Swapping residues in a nanobody against RsfS

The target is ribosomal silencing factor RsfS from a Verrucomicrobiales bacterium.

Target sequence: MPNKTPETAPRQLAILCAELADKVKAEDVRVLDVRGVSGVTDYFVLATGNNEPHVRAIWNEIARRTKELHLTTTRNPEGARSGKWVVLDFYDVVVHVLHRDQRTEYDLDALWNDAPTVPLPFIEKATA

Starting nanobody, numbered sequentially rather than by an antibody scheme: EVQLVESGGGLVQAGGSLRLSCVASGISIRFHFMAWYRQPPGNERDWVATIIADRTKYADSVKGRFTVSRDNAKNTLYLQMNSLEPEDTATYYCWDAPSDIWGQGTLVTVSS

Predicted starting complex, target first:
């Protein structure tokens, strides 16, 4: 029984989350269109923080803005206490905010190298 | 409180099968990066398998014999183990990356 964000397409929500992460200087921001390669969600958003406070700033900005726009389906991010790997589950859009060490160690980008990326012109040549 | 509880271990003859369960509470595991590890008696903990969403990865020693899956409605991670060998004898643990929590482990013993 998912809580639906009113009238917001999942793609637009994913792009918004990426824009918000970029606003607070997240690194390696990517949006993966997994609709053709996953049966469990439509979009992944990946963002990287340099340290634990930066990770917190990234997910807080996303959570704050999506709440203001009545788009949130999740109130408590998973993993926020550690500050190293935070998951924001918007049902059709899933945001992973990772500390740089975890982004490197677990190489999530390679796991979905067959998924198209969504162009993010505000970042200029989204990361390869 | 975040908690992971493994079950389903036991004694099994070589060639047999077991399914391990890892029930999570205090978090929703739906999109978490999670893994199974095992610790053979007197040895270090070895990676077995990883799952995130519907993507999985396996250690070479278990490819084709083990399958990891997740039931989001039950908030439960599974490890289906087929064609078990005595070398698979170990305590098996599940791990959740966002919370950095481990389960208590469940012992699997494979006899000849």
């Amino acid at each position: 029984m998912p809580n639906k964000t009113p009238e917001t397409a999942p793609r637009q929500l994913a792009i918004l989350c990426a824009e918000l992460a970029d606003k607070v200087k997240a690194e390696d921001v990517r949006v993966l269109d997994v609709r053709g390669v996953s049966g469990v969600t439509d979009y992944f958003v990946l963002a990287t923080g340099n340290n634990e406070p930066h990770v917190r700033a990234i997910w807080n900005e996303i959570a704050r803005r999506t709440k203001e726009l009545h788009l949130t389906t999740t109130r408590n991010p998973e993993g926020a206490r550690s500050g190293k790997w935070v998951v924001l589950d918007f049902y059709d859009v899933v945001v992973h905010v990772l500390h740089r060490d975890q982004r490197t160690e677990y190489d999530l980008d390679a796991l979905w190298n067959d998924a198209p990326t969504v162009p993010l012109p505000f970042i200029e040549k989204a990361t390869a | 409180e975040v908690q992971l509880v493994e079950s389903g271990g036991g004694l099994v003859q070589a060639g047999g099968s077991l399914r391990l369960s890892c029930v999570a509470s205090g978090i929703s595991i739906r999109f978490h990066f999670m893994a199974w590890y095992r610790q053979p008696p007197g040895n270090e903990r070895d990676w077995v398998a990883t799952i995130i969403a519907d993507r999985t990865k396996y250690a070479d020693s278990v490819k084709g014999r083990f399958t990891v899956s997740r039931d989001n409605a039950k908030n439960t991670l599974y490890l289906q183990m087929n064609s078990l060998e005595p070398e698979d004898t170990a305590t098996y643990y599940c791990w959740d990356a966002p919370s950095d929590i481990w389960g208590q482990g469940t012992l699997v013993t494979v006899s000849s």

Every structure here, like every gain, loss or tie, is computed rather than measured.

1. What happens when the binder changes from F to G at position 31? In CDR1, the first binding loop, the F31 ring rests against target residues V40, T41, F44, D89 and V94. Result: the design ranks worse, so the starting sequence remains the baseline. G31 only grazes target H96, and the binder loses hydrogen bonds to target V37 and S82. In this baseline, removing the ring probably leaves a largely hydrophobic patch uncovered.

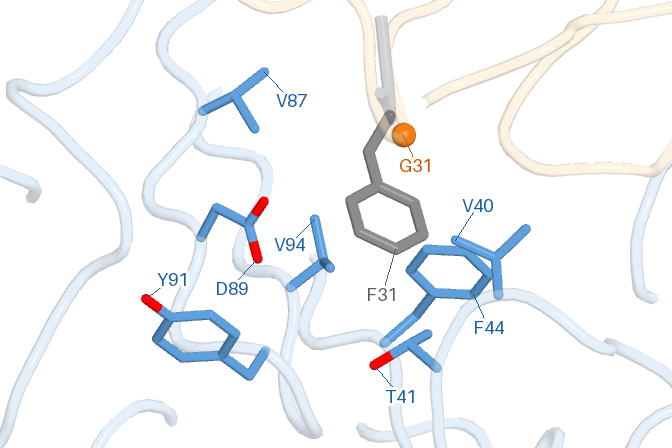
F to G at position 31, with the old side chain gray, the new residue orange and target residues, including V40, F44 and V94, blue. Dashes in these pictures mark polar contacts in a single prediction; some don't hold up in repeat predictions, and the text doesn't count them.

2. How does R to K at position 55 fare? In CDR2, R55 forms a salt bridge with target D114, leans on W112 and hydrogen bonds to the backbone of V37 and L111. Result: it ranks about the same, and the baseline stays. K55 keeps the salt bridge and the W112 contact without either hydrogen bond, which suggests those bonds are dispensable.

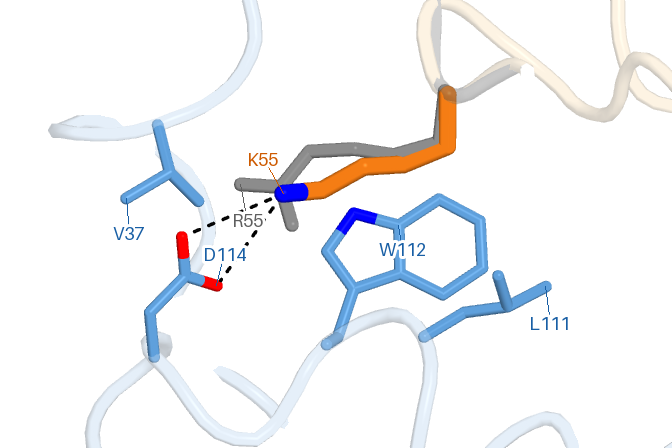
R to K at position 55, beside target V37, L111, W112 and D114.

3. What about R to S at position 55? This swap replaces the long, positive side chain that reaches target W112 and D114 with a short, neutral one. Result: the variant ranks worse and is set aside. It has no reliable modelled placement on the target, but serine plausibly lacks both the reach and the charge that lysine preserves.

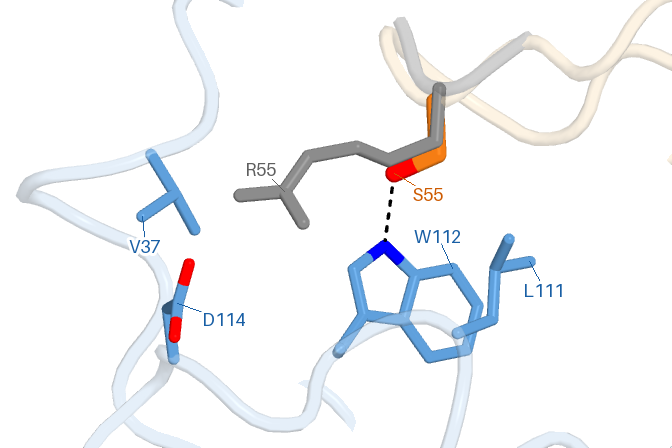
R to S at position 55, with target V37, L111, W112 and D114.

4. What does I to M at position 27 do? The binder's I27, in CDR1, lies against target E78. Result: the ranking is essentially unchanged, and I27 stays. Methionine only brushes E78. Elsewhere the binder gains a contact with target L111 while losing one with F44 and hydrogen bonds to V37 and V40. Close packing at position 27 seems to matter little.

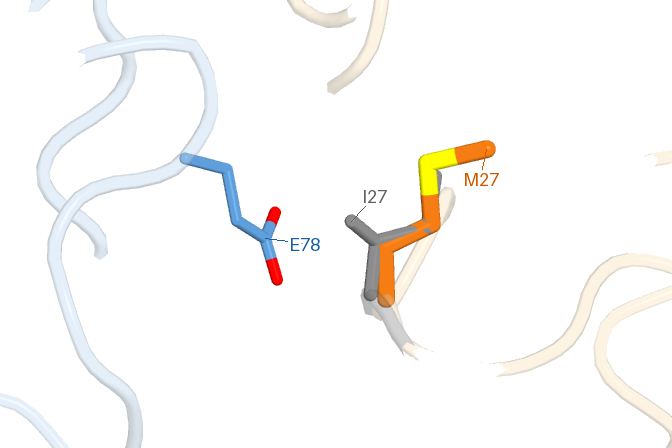
I to M at position 27, next to target E78.

5. How does the design respond to A to S at position 97? The small A97 side chain in CDR3 touches target W85. Result: it ranks worse, so alanine is retained. The predicted complex is too uncertain to show new contacts. One possibility is that a polar hydroxyl suits the tryptophan's surface less well than a plain methyl group does.

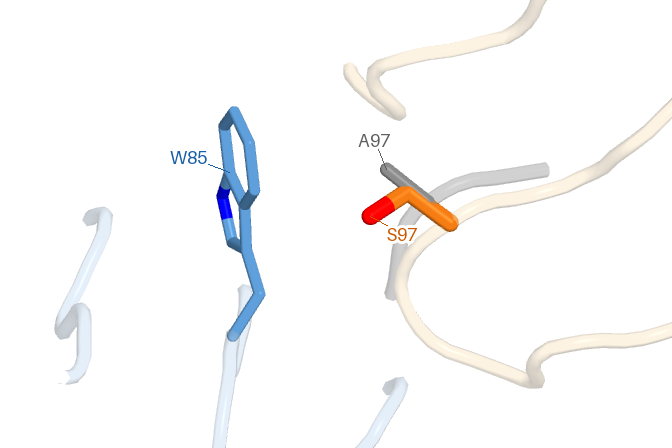
A to S at position 97, next to target W85.

6. What comes of D to L at position 54? In CDR2, D54 touches target S38 and hydrogen bonds to both S38 and the backbone of G39. Result: this step ranks worse and is dropped. L54 makes neither bond and hardly reaches S38, while binder R55 loses its bond to target V37. A bulky hydrophobic side chain may be a poor match for this polar stretch of target loop.

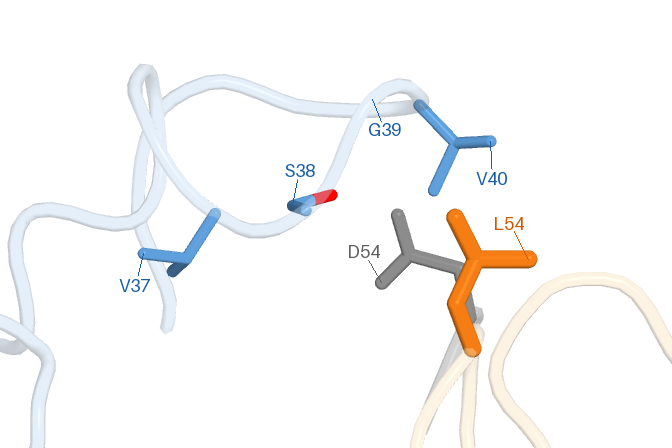
D to L at position 54, along the target loop from V37 to V40.

7. What if R to L at position 55, A to T at position 97 and P to Y at position 98 come together? R55 pairs with target D114, and A97 touches target W85. P98, in CDR3, sits against target W85 and V87, with a hydrogen bond from its backbone to S82. Result: the trio ranks far worse and is discarded. No dependable arrangement is predicted. Lost charge and crowding near W85 are both plausible, but the swaps cannot be judged separately.

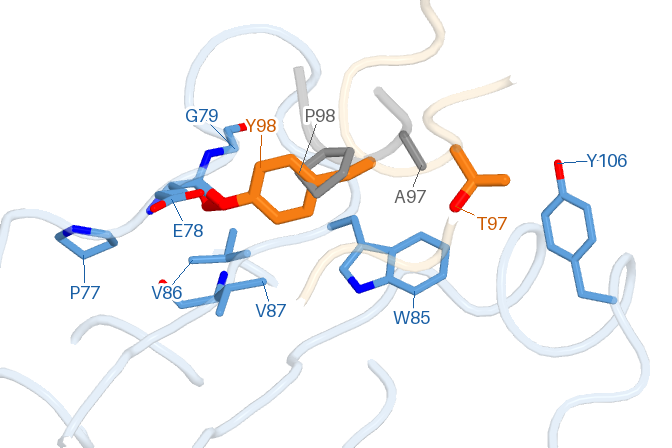
P to Y at position 98 and A to T at position 97, near target E78, W85, V87 and Y106.

8. Where does H to Y at position 32 lead? The CDR1 histidine nestles against target E78 and V87. Result: the design ranks far worse, leaving the baseline unchanged. Its position on the target is uncertain, so contacts cannot explain the drop, though the larger ring may simply not fit.

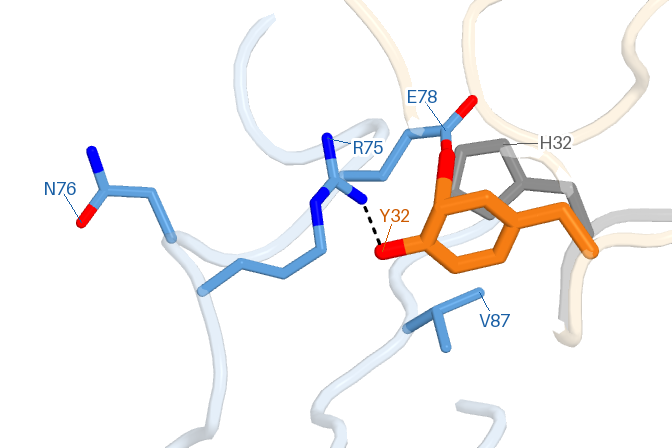
H to Y at position 32, with target R75, N76, E78 and V87.

9. How do R to N at position 55, A to Y at position 97 and P to H at position 98 fare together? The original residues supply the salt bridge to target D114 and packing against W85 and V87. Result: they rank far worse, and none is kept. Without a trustworthy model of the complex, one can only suspect the missing charge, the added bulk in CDR3, or both.

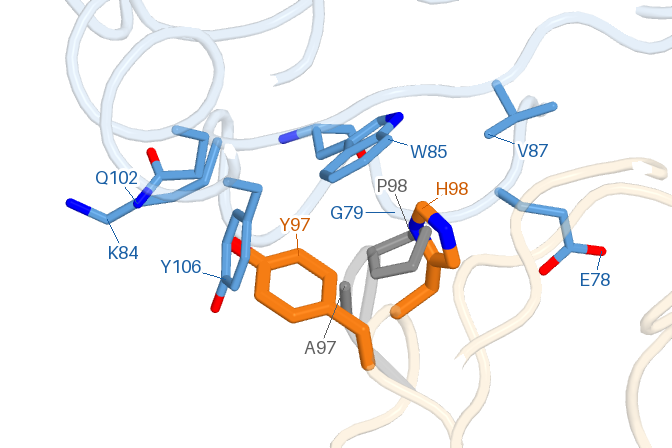
P to H at position 98 and A to Y at position 97, near target E78, W85, V87 and Y106.

10. What follows from R to I at position 30, H to V at position 32 and R to Y at position 55? In CDR1, R30 forms a salt bridge with target D89 and hydrogen bonds to the backbone of V40 and Y91. H32 touches target E78 and V87, and R55 pairs with target D114. Result: this combination ranks far worse and is dropped. No clear placement emerges. Removing two salt bridges at once could be costly, although no single swap can take the blame.

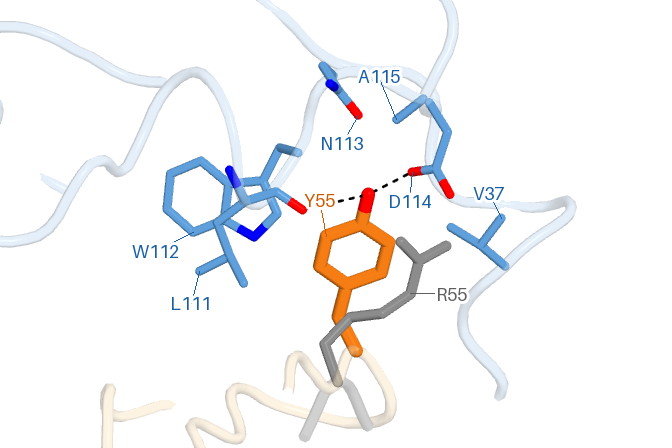
R to Y at position 55, among target residues including L111, W112 and D114.

11. What about H to S at position 32, A to L at position 53 and R to K at position 55? H32 lies against target E78 and V87, A53 in CDR2 touches only target W112, and R55 reaches target W112 and D114. Result: the design ranks better and becomes the baseline, carrying all three swaps. S32 hydrogen bonds to target E78, and K55 keeps the salt bridge while touching target L111 and W112. L53 spreads across target V40, T41, F44 and W112, taking over the F44 contact from binder F31. That added hydrophobic packing is an appealing explanation, but this step does not isolate it.

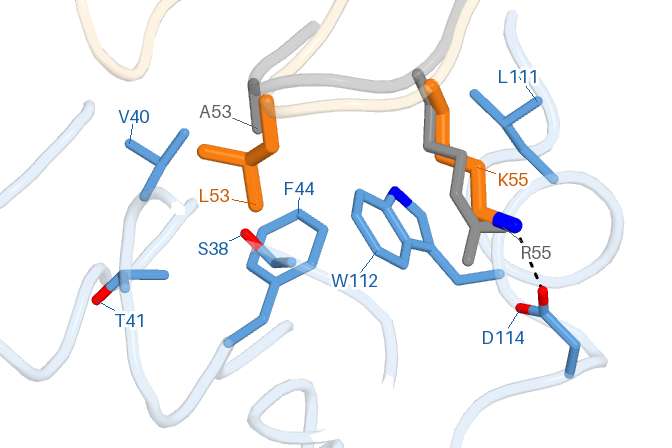
R to K at position 55 and A to L at position 53, with target V40, T41, F44, W112 and D114.

12. What does K to V at position 55 change? In the new baseline, K55 lies along target L111 and W112 and pairs with D114. Result: valine ranks worse, so lysine stays. V55 keeps both packing contacts but cannot form the salt bridge, which points to positive charge as the useful feature that lysine and arginine share.

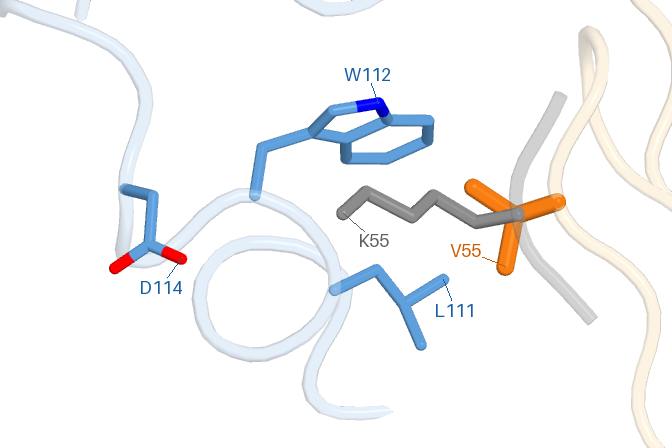
K to V at position 55, beside target L111, W112 and D114.

13. How does A to M at position 97 turn out? The binder's alanine contacts only target W85. Result: the swap ranks far worse and is rejected. M97 reaches both W85 and Y106 on the target, but binder F33 loses its own Y106 contact, and the CDR1 hydrogen bonds to target H96 and E78 disappear. The longer side chain seems to win a contact by unsettling its neighbours.

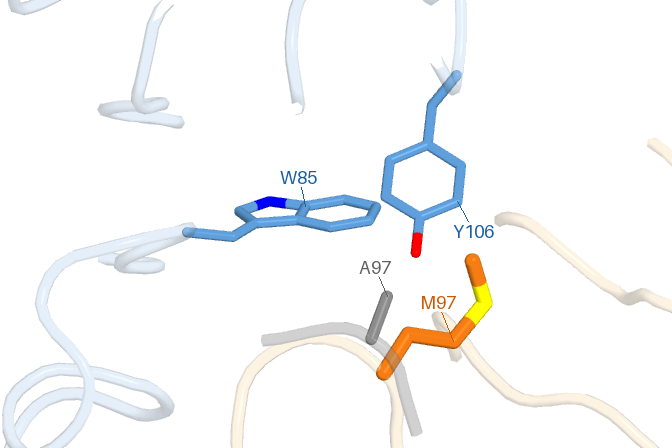
A to M at position 97, with target W85 and Y106.

14. What does A to S at position 97 do in the current baseline? A97 still rests on target W85, as it does before step 5. Result: this time the design ranks far worse, and A97 stays. Again the complex cannot be modelled reliably. Taken with methionine, serine suggests that this position needs to be both small and nonpolar.

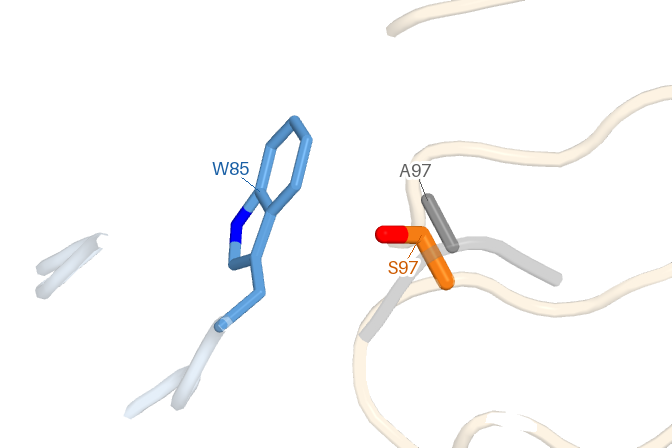
A to S at position 97, shown against target W85.

15. What happens with K to R at position 55, W to M at position 95 and D to K at position 96? K55 pairs with target D114. In CDR3, W95 touches target Y106, and D96 sits near the similarly charged target E78. Result: the set ranks far worse and is not carried forward. Its predicted geometry is unreliable. Since arginine and lysine tie in step 2, suspicion falls on the CDR3 swaps, even though reversing the charge at 96 looks helpful on paper.

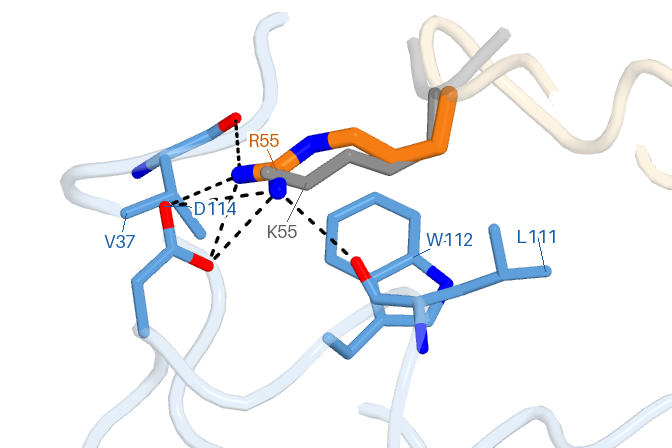
K to R at position 55, near target V37, L111, W112 and D114.

16. How does F to G at position 31 fare in the current baseline? F31 now touches target V40, T41, D89, Y91 and V94, and its backbone hydrogen bonds to H96. Result: the swap ranks better and joins the baseline. G31 keeps the H96 bond, and binder R30 gains hydrogen bonds to the backbone of target V40 and Y91. The likely difference from step 1 is that binder L53 now covers much of the hydrophobic patch, so removing the ring may cost little while giving R30 room to settle.

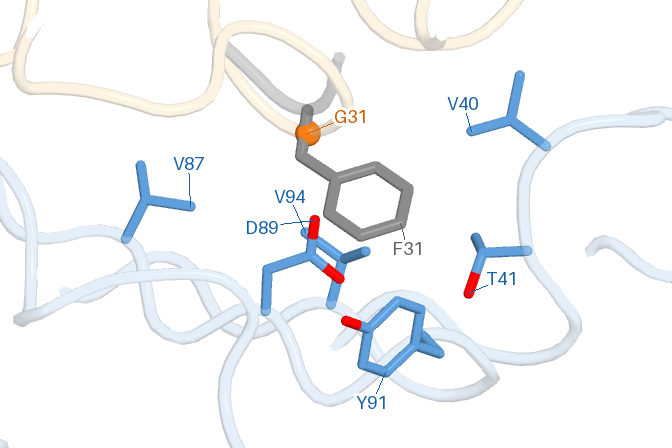
F to G at position 31, with target V40, T41, D89, Y91 and V94.

17. What is the effect of P to V at position 98? The proline sits against target E78, W85 and V87, and its backbone hydrogen bonds to S82. Result: the variant ranks worse, so P98 remains. Valine keeps the same packing partners but loses the S82 bond. Proline's rigid ring may help hold CDR3 in a shape that suits this surface.

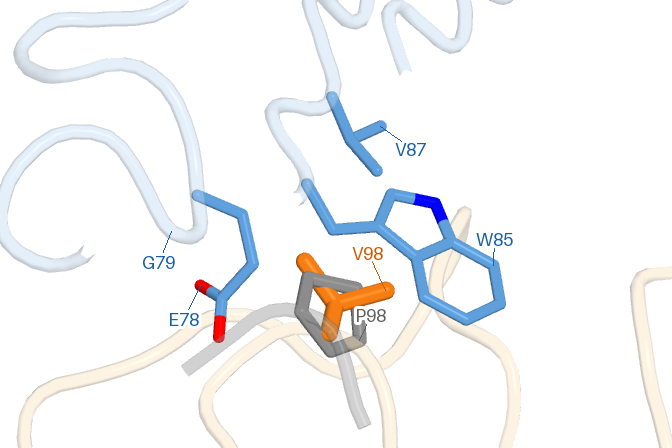
P to V at position 98, near target E78, G79, W85 and V87.

18. What comes of D to G at position 54? The binder's D54 still hydrogen bonds to target S38 and the backbone of G39. Result: glycine ranks better and enters the baseline. G54 only skims target S38 and V40, but its neighbours gain. L53 adds a backbone hydrogen bond to target S38 and a contact with V94, and I52 regains a contact with target L108. Unlike leucine in step 6, a small, flexible residue probably lets CDR2 fit more closely.

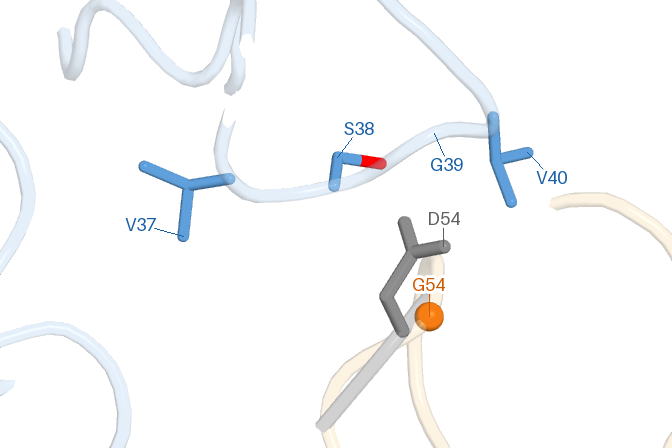
D to G at position 54, along target V37, S38, G39 and V40.

The best design overall is the baseline after step 18, which ranks far better than the start and has a confidently predicted interface. It carries F to G at position 31, H to S at position 32, A to L at position 53, D to G at position 54 and R to K at position 55.

Final sequence: EVQLVESGGGLVQAGGSLRLSCVASGISIRGSFMAWYRQPPGNERDWVATIILGKTKYADSVKGRFTVSRDNAKNTLYLQMNSLEPEDTATYYCWDAPSDIWGQGTLVTVSS

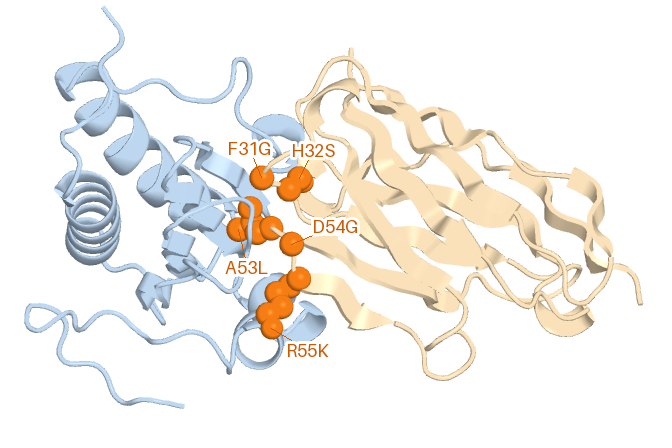
The whole final complex, with the target pale blue, the binder pale orange and the side chains that differ from the start as orange spheres.

So what does RsfS want from a binder? The predictions favor hydrophobic cover for the target patch around T41, F44 and V94, supplied in the final design by L53, which also reaches target W112. With that leucine present, they favor glycine at binder positions 31 and 54, apparently because it lets neighbouring residues fit and form hydrogen bonds. They also favor a long, positive side chain at 55, facing target D114. Binder R30 makes a second salt bridge, to target D89, and the aromatic F33 and W95 meet target Y106, though none of these three is tested alone.

Against target W85, the predictions favor a small, nonpolar alanine at 97 and proline at 98. The binder changes to avoid are a longer or polar side chain at 97, tyrosine at 32, leucine at 54, a neutral residue at 55, and removing the ring at 31 while nothing else covers the patch beneath it.